# Redesigning a nanobody against PhnN

The target is the phosphonate metabolism protein/1,5-bisphosphokinase (PRPP-forming) PhnN from Candidatus Lokiarchaeota.

Target sequence: MSRLFLIVGNSGSGKDSLIWEVQKNFPKDMKSIKVPKRVITRPPSPETEDFESADESTFLKIKEKGGFALDWHIYNLYYGVRKNIEEWLAEGHPVLINVSRKIIDMARDRYPDLRVIFVKVPYEITAQRIKERGRENEEKMKARLERARKNQDFPSADFTVDNSGDLETAGQILMDYIISEVKQAEKQ

Starting nanobody, numbered sequentially along the chain: QVQLVESGGGLVQAGDSLRLSCAASGRTFRLIEMGWFRQAPGKERERVASIELESGETDYADSVKGRFTISRDNAKRTLYLQMNTLKPEDTAVYYCAAWDDLYRRYWGQGTQVTVSS

The predicted pose of the binder on its target:
């Protein structure tokens, strides 16, 4: 049985780019790492083929039937991870999933052997980039800055990776951690 | 790094249409937004249109609303600007822009659009 990894980080932390880097470079001589498509109650988009779109009624029916390993609700969207990740773990595949930090306590209760990865970018860097983007009105910009400040750390994480620099370097650091934890799980 | 390559610029007459294309390539962070900017001689670069890639939400400068349409094709990482009813004041170098999931901004080298009266 392999290991479940949950990755968290603020908007603007580049966690999806980091997941892509790990997927592309994961060693071919190991069981492949699985990054499940999340089920999201958002319309489909060609740019974001990395999720399964569902309407709200369909999502809630899947949840009612116990079809999700994890699920959460934020900003009027429902997110779910299908239970088939449990089959992948049993087959020896590591699993890496982007989730909300809000569900980590519940996820640890359900999967005691999981690992939580926090993707960090220092607040000062993130704040500069939010201001330079300049797209949103003053109130939305202030809200983004406040969330970035409040959420700049996650001390309950099992591992923290700094993603403020070179993606390949951050990707290698994260991949080395994942490989180490997978090999430890195999010994147990 | 993201590389953005614009094409489709040229010389046209007032009232004509043009379609600009922008291909994003290279080893990159995930892109979250793309857009078009323009810069006329002696003026500052201004936003023309943008699209959030996940939601599909668009935004347009007032000067182009109803005449220009930003879109993406089903092939990933290609952005379009359909420019209809072109006016001499639309004459500018048009730049593709993209933002990654670290909120960093990338520019193309630009394509010239010239609209003669």
């Amino acid at each position: 049985m392999s290991r479940l990894f949950l990755i968290v980080g603020n908007s603007g932390s580049g966690k999806d780019s980091l997941i892509w880097e790990v997927q592309k470079n994961f060693p071919k001589d190991m069981k492949s790492i699985k990054v499940p498509k999340r089920v999201i109650t958002r319309p489909p988009s060609p740019e974001t083929e990395d999720f399964e779109s569902a309407d709200e009624s369909t999502f809630l029916k899947i949840k009612e039937k116990g079809g999700f390993a994890l699920d959460w609700h934020i900003y009027n969207l429902y997110y779910g991870v299908r239970k088939n990740i449990e089959e992948w773990l049993a087959e020896g595949h590591p699993v890496l999933i982007n989730v909300s930090r809000k569900i980590i306590d519940m996820a640890r209760d359900r999967y005691p052997d999981l690992r939580v990865i926090f993707v960090k970018v220092p607040y000062e860097i993130t704040a500069q980039r939010i201001k330079e983007r300049g797209r949103e009105n003053e109130e939305k910009m202030k809200a983004r800055l406040e969330r970035a400040r409040k959420n700049q750390d996650f001390p309950s994480a099992d591992f923290t990776v700094d993603n403020s620099g070179d993606l390949e370097t951050a990707g290698q650091i994260l991949m080395d951690y994942i490989i180490s934890e997978v090999k430890q799980a195999e010994k147990q | 790094q993201v590389q953005l390559v614009e094409s489709g610029g040229g010389l046209v007459q007032a009232g004509d249409s043009l379609r600009l294309s922008c291909a994003a390539s290279g080893r990159t962070f995930r892109l979250i937004e793309m857009g078009w900017f323009r810069q006329a001689p002696g003026k500052e670069r201004e936003r023309v249109a943008s699209i959030e890639l996940e939601s599909g939400e668009t935004d347009y400068a007032d000067s182009v609303k109803g005449r220009f349409t930003i879109s993406r094709d089903n092939a990933k990482r290609t952005l379009y600007l359909q420019m209809n009813t072109l006016k001499p004041e639309d004459t500018a170098v048009y730049y593709c822009a993209a933002w990654d999931d670290l909120y960093r901004r990338y520019w193309g080298q630009g394509t010239q659009v010239t609209v003669s009266s």

All structures and binding effects here were computed, and none was measured.

## 1. Arg30Lys + Ser50Glu

The binder with Arg30Lys + Ser50Glu was predicted to bind about as avidly as the starting design, which remained the running best. In CDR1, lysine preserved arginine's contacts with target Asp16, Ser17 and Trp20 but lost the salt bridge to target Asp50. Binder position 50, in CDR2, made no consistent contact either way.

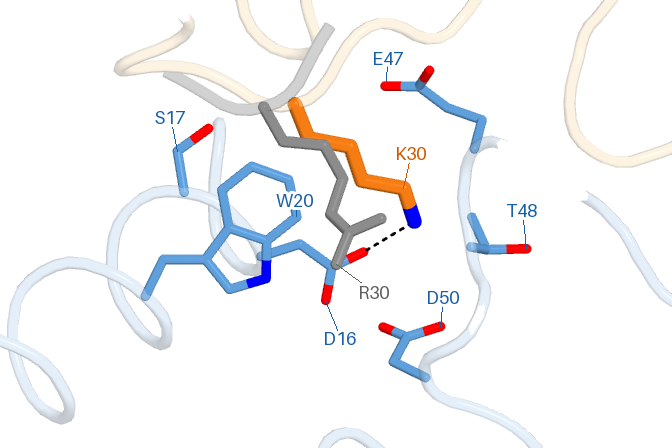
Arg30Lys (old side chain gray, new orange) beside target Asp16, Ser17, Trp20 and Asp50 (blue). In every panel, a dashed line is a polar contact in that particular model; the discussion ignores those that don't recur across predictions.

## 2. Leu102Ala

My read on Leu102Ala was a large predicted gain in affinity, making it the running best. This CDR3 leucine had rested against target Ser13 and Gly14, whereas alanine made a backbone hydrogen bond to target Arg129. Binder Asp101 and Arg104 gained hydrogen bonds to the backbone of target Lys15 and Asn163, respectively. Despite a few contacts lost elsewhere, the smaller side chain probably let the loop seat better.

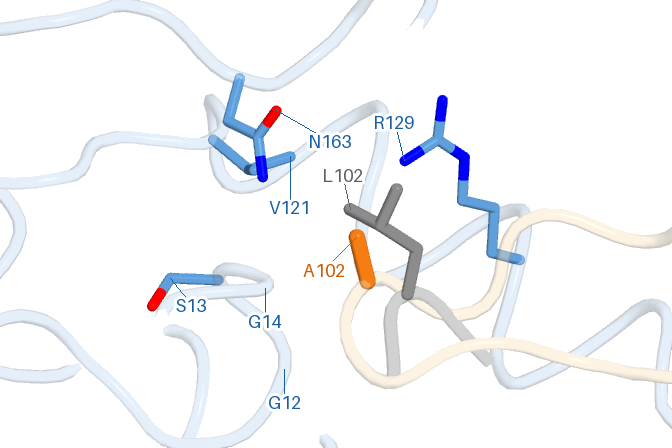
Leu102Ala with target Ser13, Gly14, Arg129 and Asn163.

## 3. Thr58Ile + Asp100Pro

With Thr58Ile + Asp100Pro, predicted association was strongly disfavored relative to the running best, and no reliable binding mode emerged. Thr58 in CDR2 had only grazed target Arg135, and Asp100 in CDR3 target Ser17, so lost contacts explain little. Proline may have distorted CDR3, though neither replacement was tested alone.

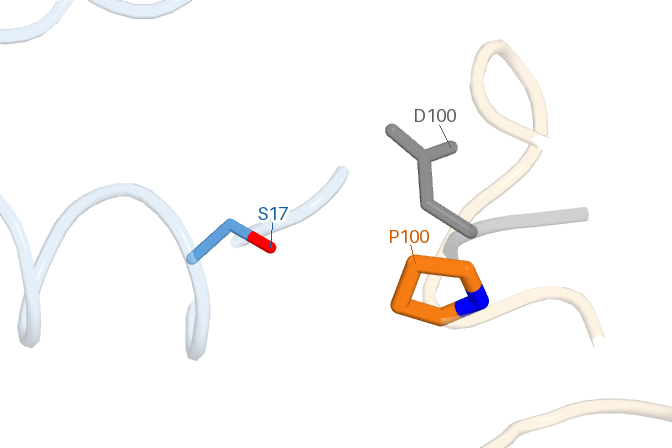
Asp100Pro near target Ser17.

## 4. Ser50Leu + Asp59Ser

The modeled complex suggested that Ser50Leu + Asp59Ser left binding about unchanged, so the running best stayed. Both CDR2 positions gave up contacts with target Arg135, a hydrogen bond from Ser50 and packing from Asp59, and binder Glu33 lost its salt bridge there too. The new residues only brushed target Arg133 and Glu136. Holding Arg135 seemed dispensable.

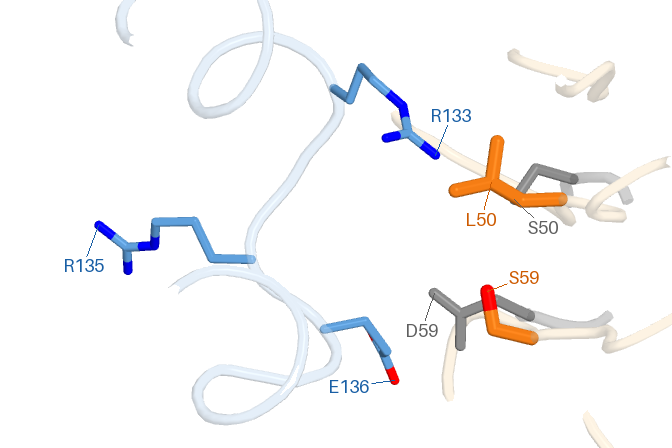
Ser50Leu + Asp59Ser with target Arg133, Arg135 and Glu136.

## 5. Phe29Glu + Arg30Thr

Following Phe29Glu + Arg30Thr, the complex was predicted to be more stable, and this variant became the running best. Phe29 had leaned on target Ser17, while glutamate packed against and hydrogen-bonded to target Trp20. Thr30 gave up the salt bridge to target Asp50 and nestled against target Asp16 and Ser17. Binder Arg27 also picked up target Ser17 and Leu167. The gain may reflect a better fit of CDR1 as a whole.

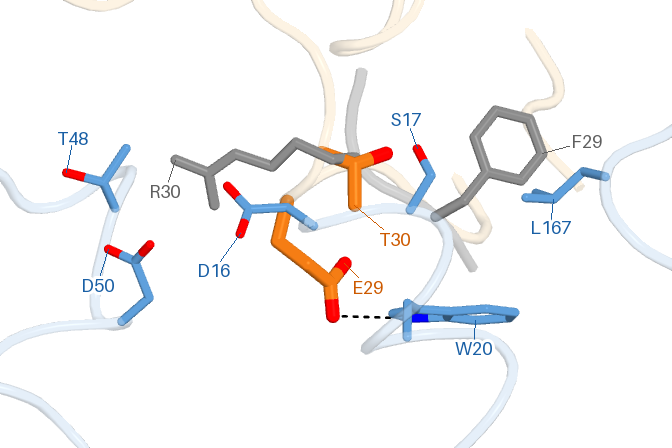
Phe29Glu + Arg30Thr with target Asp16, Ser17, Trp20 and Leu167.

## 6. Asp59Asn + Arg104Asp

The Asp59Asn + Arg104Asp variant's predicted affinity fell sharply below the running best, with no credible docking. Asp59 had been peripheral, but Arg104 in CDR3 had hydrogen-bonded to target Asn163 and Gly165 and lain against Leu167. A short, acidic aspartate could hardly reproduce that, making it the likelier cause.

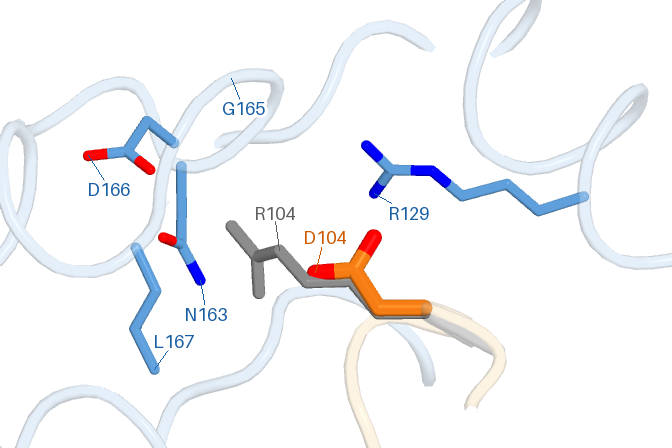
Arg104Asp, overlaid on the earlier design's pose, with target Asn163, Gly165 and Leu167.

## 7. Arg27Lys + Tyr103Arg

The binder with Arg27Lys + Tyr103Arg was expected to bind far less avidly than the running best and could not be placed with confidence. Arg27 had contacted target Ser17, Trp20 and Leu167. The Tyr103 ring in CDR3 had sat among target Gly12, Thr126, Arg129, Ile130 and Arg133. Putting a positive charge between those arginines may have been costly, though Lys27 could share the blame.

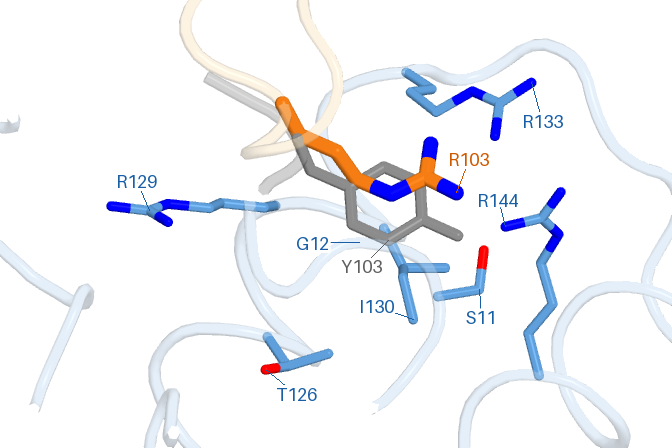
Tyr103Arg with target Gly12, Thr126, Arg129, Ile130 and Arg133.

## 8. Ala102Val + Tyr103Leu

I read Ala102Val + Tyr103Leu as a large predicted loss against the running best, with no dependable pose. Valine added bulk where Ala102's backbone had bonded to target Arg129, and leucine removed the flat ring lying against target Arg129, Ile130 and Arg133. Either could have unseated CDR3.

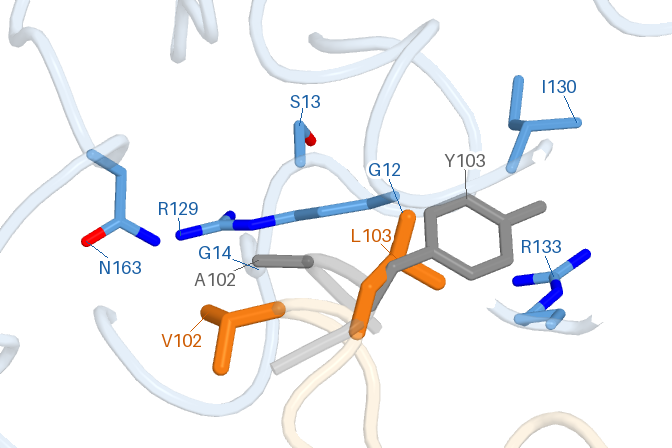
Ala102Val + Tyr103Leu with target Gly12, Arg129, Ile130 and Arg133.

## 9. Thr30Asp + Asp101Glu + Arg105Lys

For Thr30Asp + Asp101Glu + Arg105Lys, computed association was heavily disfavored relative to the running best, and the pose was uncertain. Asp101 had hydrogen-bonded to the target backbone from Gly14 through Ser17, a network that one extra methylene might disrupt. Asp30 also put negative charge at a position beside target Asp16, and Lys105 replaced an arginine bonded to target Glu132's backbone. Their effects could not be separated.

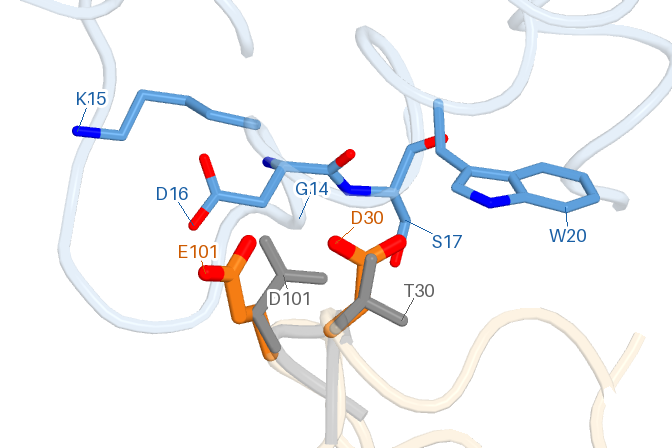
Thr30Asp + Asp101Glu, overlaid on the earlier design's pose, with target Gly14 through Ser17 and Trp20.

## 10. Ala102Val

Modeling suggested that Ala102Val greatly loosened binding versus the running best, leaving no trustworthy pose. Valine alone was therefore enough to account for variant 8. Its branch sits right next to the backbone and probably hindered the close approach that let Ala102 hydrogen-bond to target Arg129.

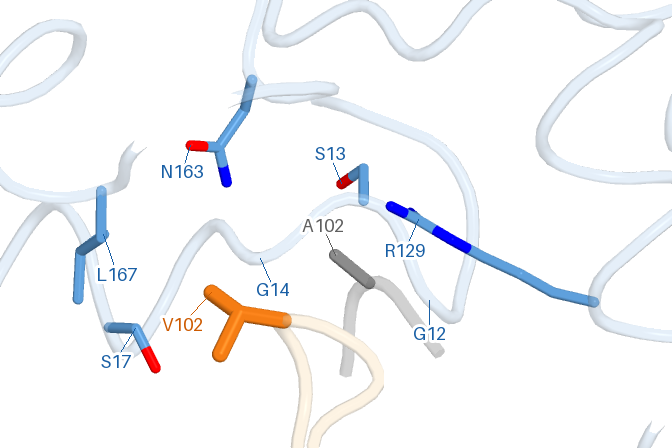
Ala102Val with target Ser13, Gly14, Arg129 and Asn163.

## 11. Asp59Glu

Following Asp59Glu, the modeled complex was about equally stable, and the running best was kept. Like aspartate, glutamate only skimmed target Arg135 and Glu136, now also brushing Lys140. Binder framework Arg47 lost its hydrogen bond to the Arg135 backbone at no evident cost. This edge of the interface again looked tolerant.

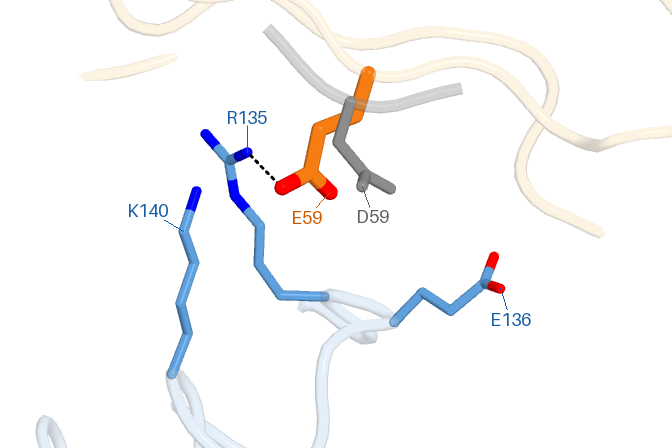
Asp59Glu with target Arg135, Glu136 and Lys140.

## 12. Arg27Thr + Tyr103Phe

The Arg27Thr + Tyr103Phe variant's predicted affinity decreased steeply from the running best. Phenylalanine kept all of tyrosine's packing partners. Thr27 retained target Trp20 but lost Ser17 and Leu167, and binder Glu29 lost its hydrogen bond to Trp20. That pointed toward CDR1, although a cost from the missing tyrosine hydroxyl could not be excluded.

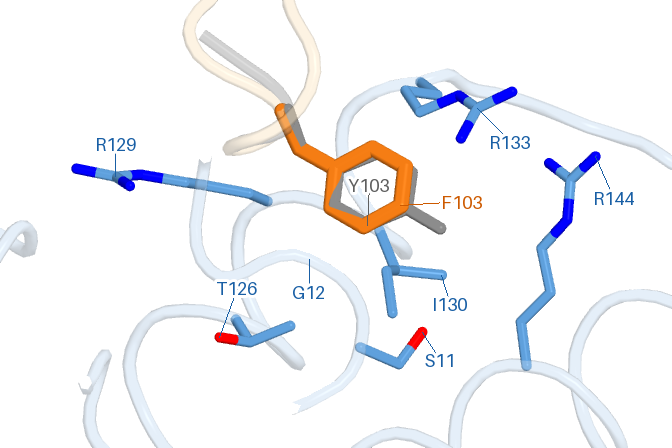
Tyr103Phe with target Gly12, Thr126, Arg129, Ile130 and Arg133.

## 13. Asp101Asn + Arg104Lys

The binder with Asp101Asn + Arg104Lys was predicted to bind much less avidly than the running best, with no convincing placement. Asparagine removed a charge well suited to the backbone NH groups of target Gly14 through Ser17. Lysine kept Arg104's charge but lacked the guanidinium group, with its several donors for target Asn163 and Gly165. At least one of these conservative replacements apparently mattered.

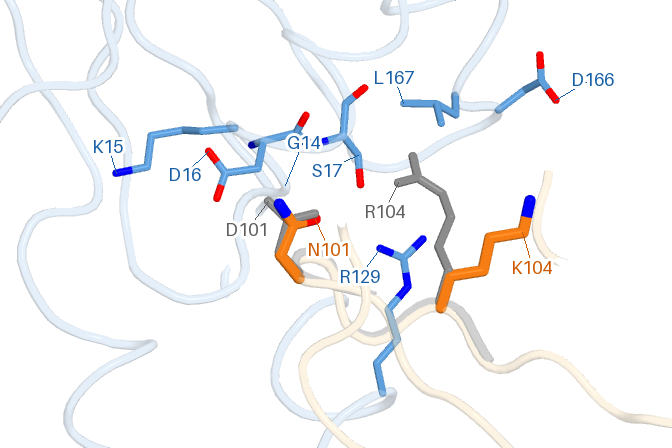
Asp101Asn + Arg104Lys, overlaid on the earlier design's pose, with target Gly14 through Ser17, Arg129 and Leu167.

## 14. Glu33Asp + Glu54Arg + Glu57Tyr

My read on Glu33Asp + Glu54Arg + Glu57Tyr was a predicted gain in affinity, and it became the running best. In CDR1, Asp33 kept the salt bridge to target Arg133, added one to Arg144 and no longer crowded Glu136. In CDR2, Arg54 traded a salt bridge with target Arg42 for one with target Asp50, despite now sitting near Arg42's like charge.

Tyr57 hydrogen-bonded to target Asn137 and lay against Lys140, whose salt bridge passed from binder Glu57 to Glu52. Binder Tyr103 also gained a hydrogen bond to target Arg144. The richer polar network plausibly helped, but no single replacement could be credited.

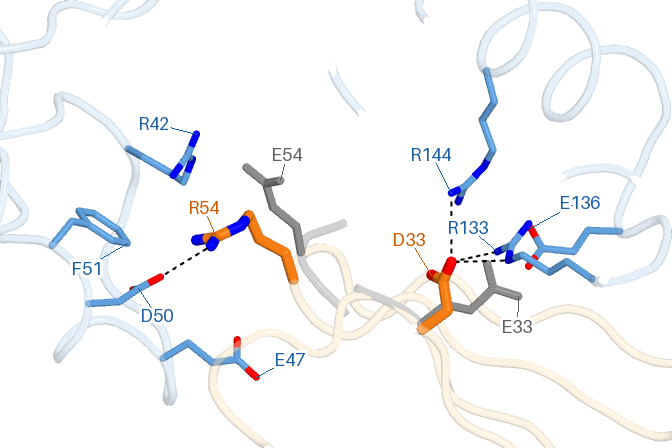
Glu33Asp + Glu54Arg with target Arg42, Asp50, Arg133 and Arg144.

## 15. Thr30Gly + Leu53Arg + Arg105Gln

With Thr30Gly + Leu53Arg + Arg105Gln, predicted association was disfavored relative to the running best. Glycine lost threonine's snug fit against target Asp16, Ser17 and Trp20, and Gln105 lost the hydrogen bond to target Glu132. Binder Arg27 left its usual partners for target Glu21. New packing between Arg53 in CDR2 and target Thr48 seemingly did not compensate.

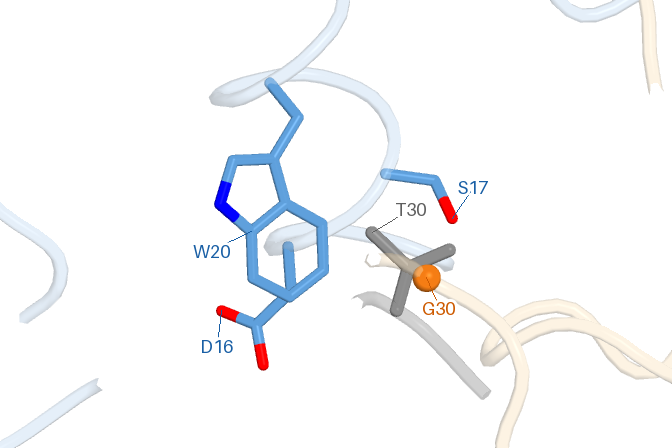
Thr30Gly with target Asp16, Ser17 and Trp20.

## 16. Arg27Val + Ser50Glu

The model suggested that Arg27Val + Ser50Glu loosened binding drastically versus the running best, and it settled on no clear pose. Valine lacked arginine's reach across target Trp20 and Leu167 and its side-chain donors for Ser17. Ser50 had made no lasting contact and Glu50 had been tolerated in variant 1, so Val27 was the stronger suspect, though the background had since changed.

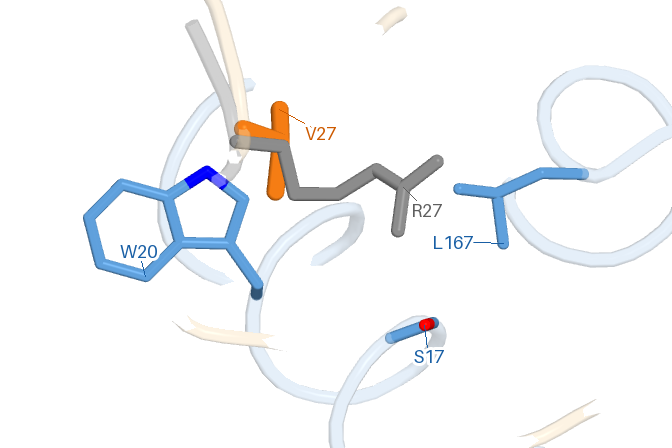
Arg27Val with target Ser17, Trp20 and Leu167.

## 17. Asp101Leu

Following Asp101Leu, the complex was predicted to be far less stable than the running best, with no reliable arrangement. Leucine is close to aspartate in shape, but its side chain cannot accept hydrogen bonds from target Lys15, Asp16 and Ser17. This lone replacement supported the carboxylate as an anchor, despite the like charge of nearby target Asp16.

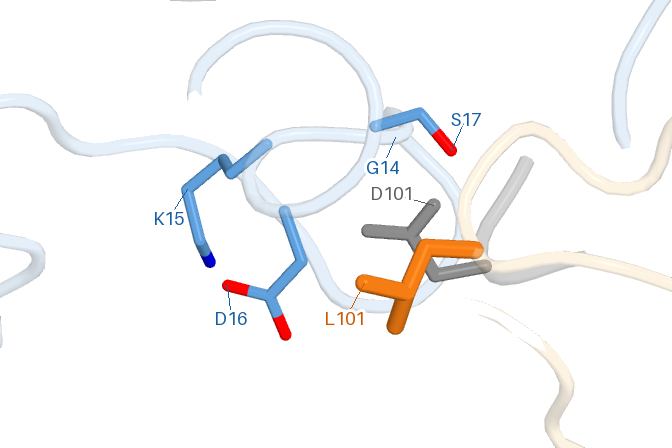
Asp101Leu, overlaid on the earlier design's pose, with target Gly14 through Ser17.

## 18. Arg54Lys + Tyr57Arg + Ala102Gln

The Arg54Lys + Tyr57Arg + Ala102Gln variant's computed affinity dropped far below the running best. Lys54 preserved the salt bridge to target Asp50. Gln102 kept the backbone bond to target Arg129 and added one to Asn163, so a longer, polar residue could still dock. Arg57 lost tyrosine's contacts with target Asn137 and Lys140 and approached the like charge of Arg135, while binder Asp33 lost target Arg144. These losses may explain the drop.

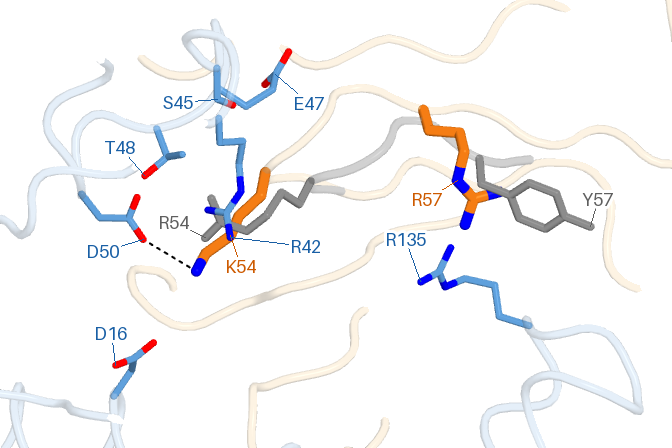
Arg54Lys + Tyr57Arg with target Arg42, Ser45, Asp50 and Arg135.

## What this target wants from a binder

The best design overall was variant 14, predicted to bind far better than the start. It carried Phe29Glu + Arg30Thr + Glu33Asp + Glu54Arg + Glu57Tyr + Leu102Ala.

Final sequence: QVQLVESGGGLVQAGDSLRLSCAASGRTETLIDMGWFRQAPGKERERVASIELRSGYTDYADSVKGRFTISRDNAKRTLYLQMNTLKPEDTAVYYCAAWDDAYRRYWGQGTQVTVSS

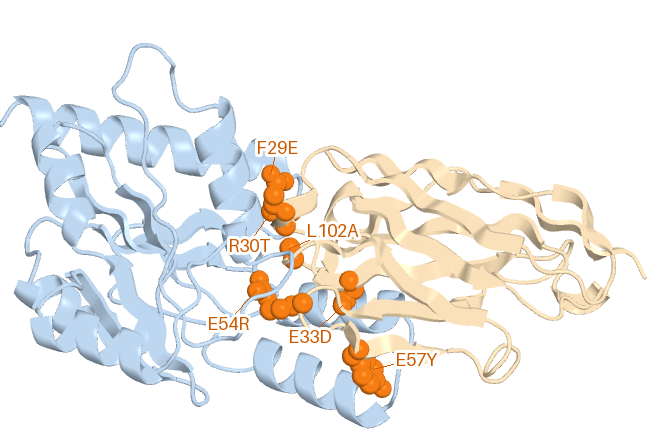
The final complex, with the target pale blue, the binder pale orange and side chains that differ from the start as orange spheres.

The predictions favored a closely seated CDR3, with aspartate at 101 for the backbone of target Gly14 through Ser17 and a small alanine at 102. They also favored keeping Tyr103 against target Arg129, Ile130 and Arg133, and Arg104 reaching target Asn163 and Gly165, although those two were only replaced in combinations.

In CDR1, the favored designs had a long Arg27 and a compact Thr30 against the target surface around Ser17 and Trp20. Asp33 and Glu52 supplied acids for target Arg133, Lys140 and Arg144, while Arg54 met target Asp50 and Tyr57 lay against target Lys140. Binder positions 50 and 59 looked comparatively forgiving.

The clearest things to avoid were leucine at 101 and valine or leucine at 102. Variants with several replacements also argued, less directly, against proline at 100, shortening Arg27, altering Asp101 or Arg104 even conservatively, and putting arginine at 57 or 103, next to the target's own arginines.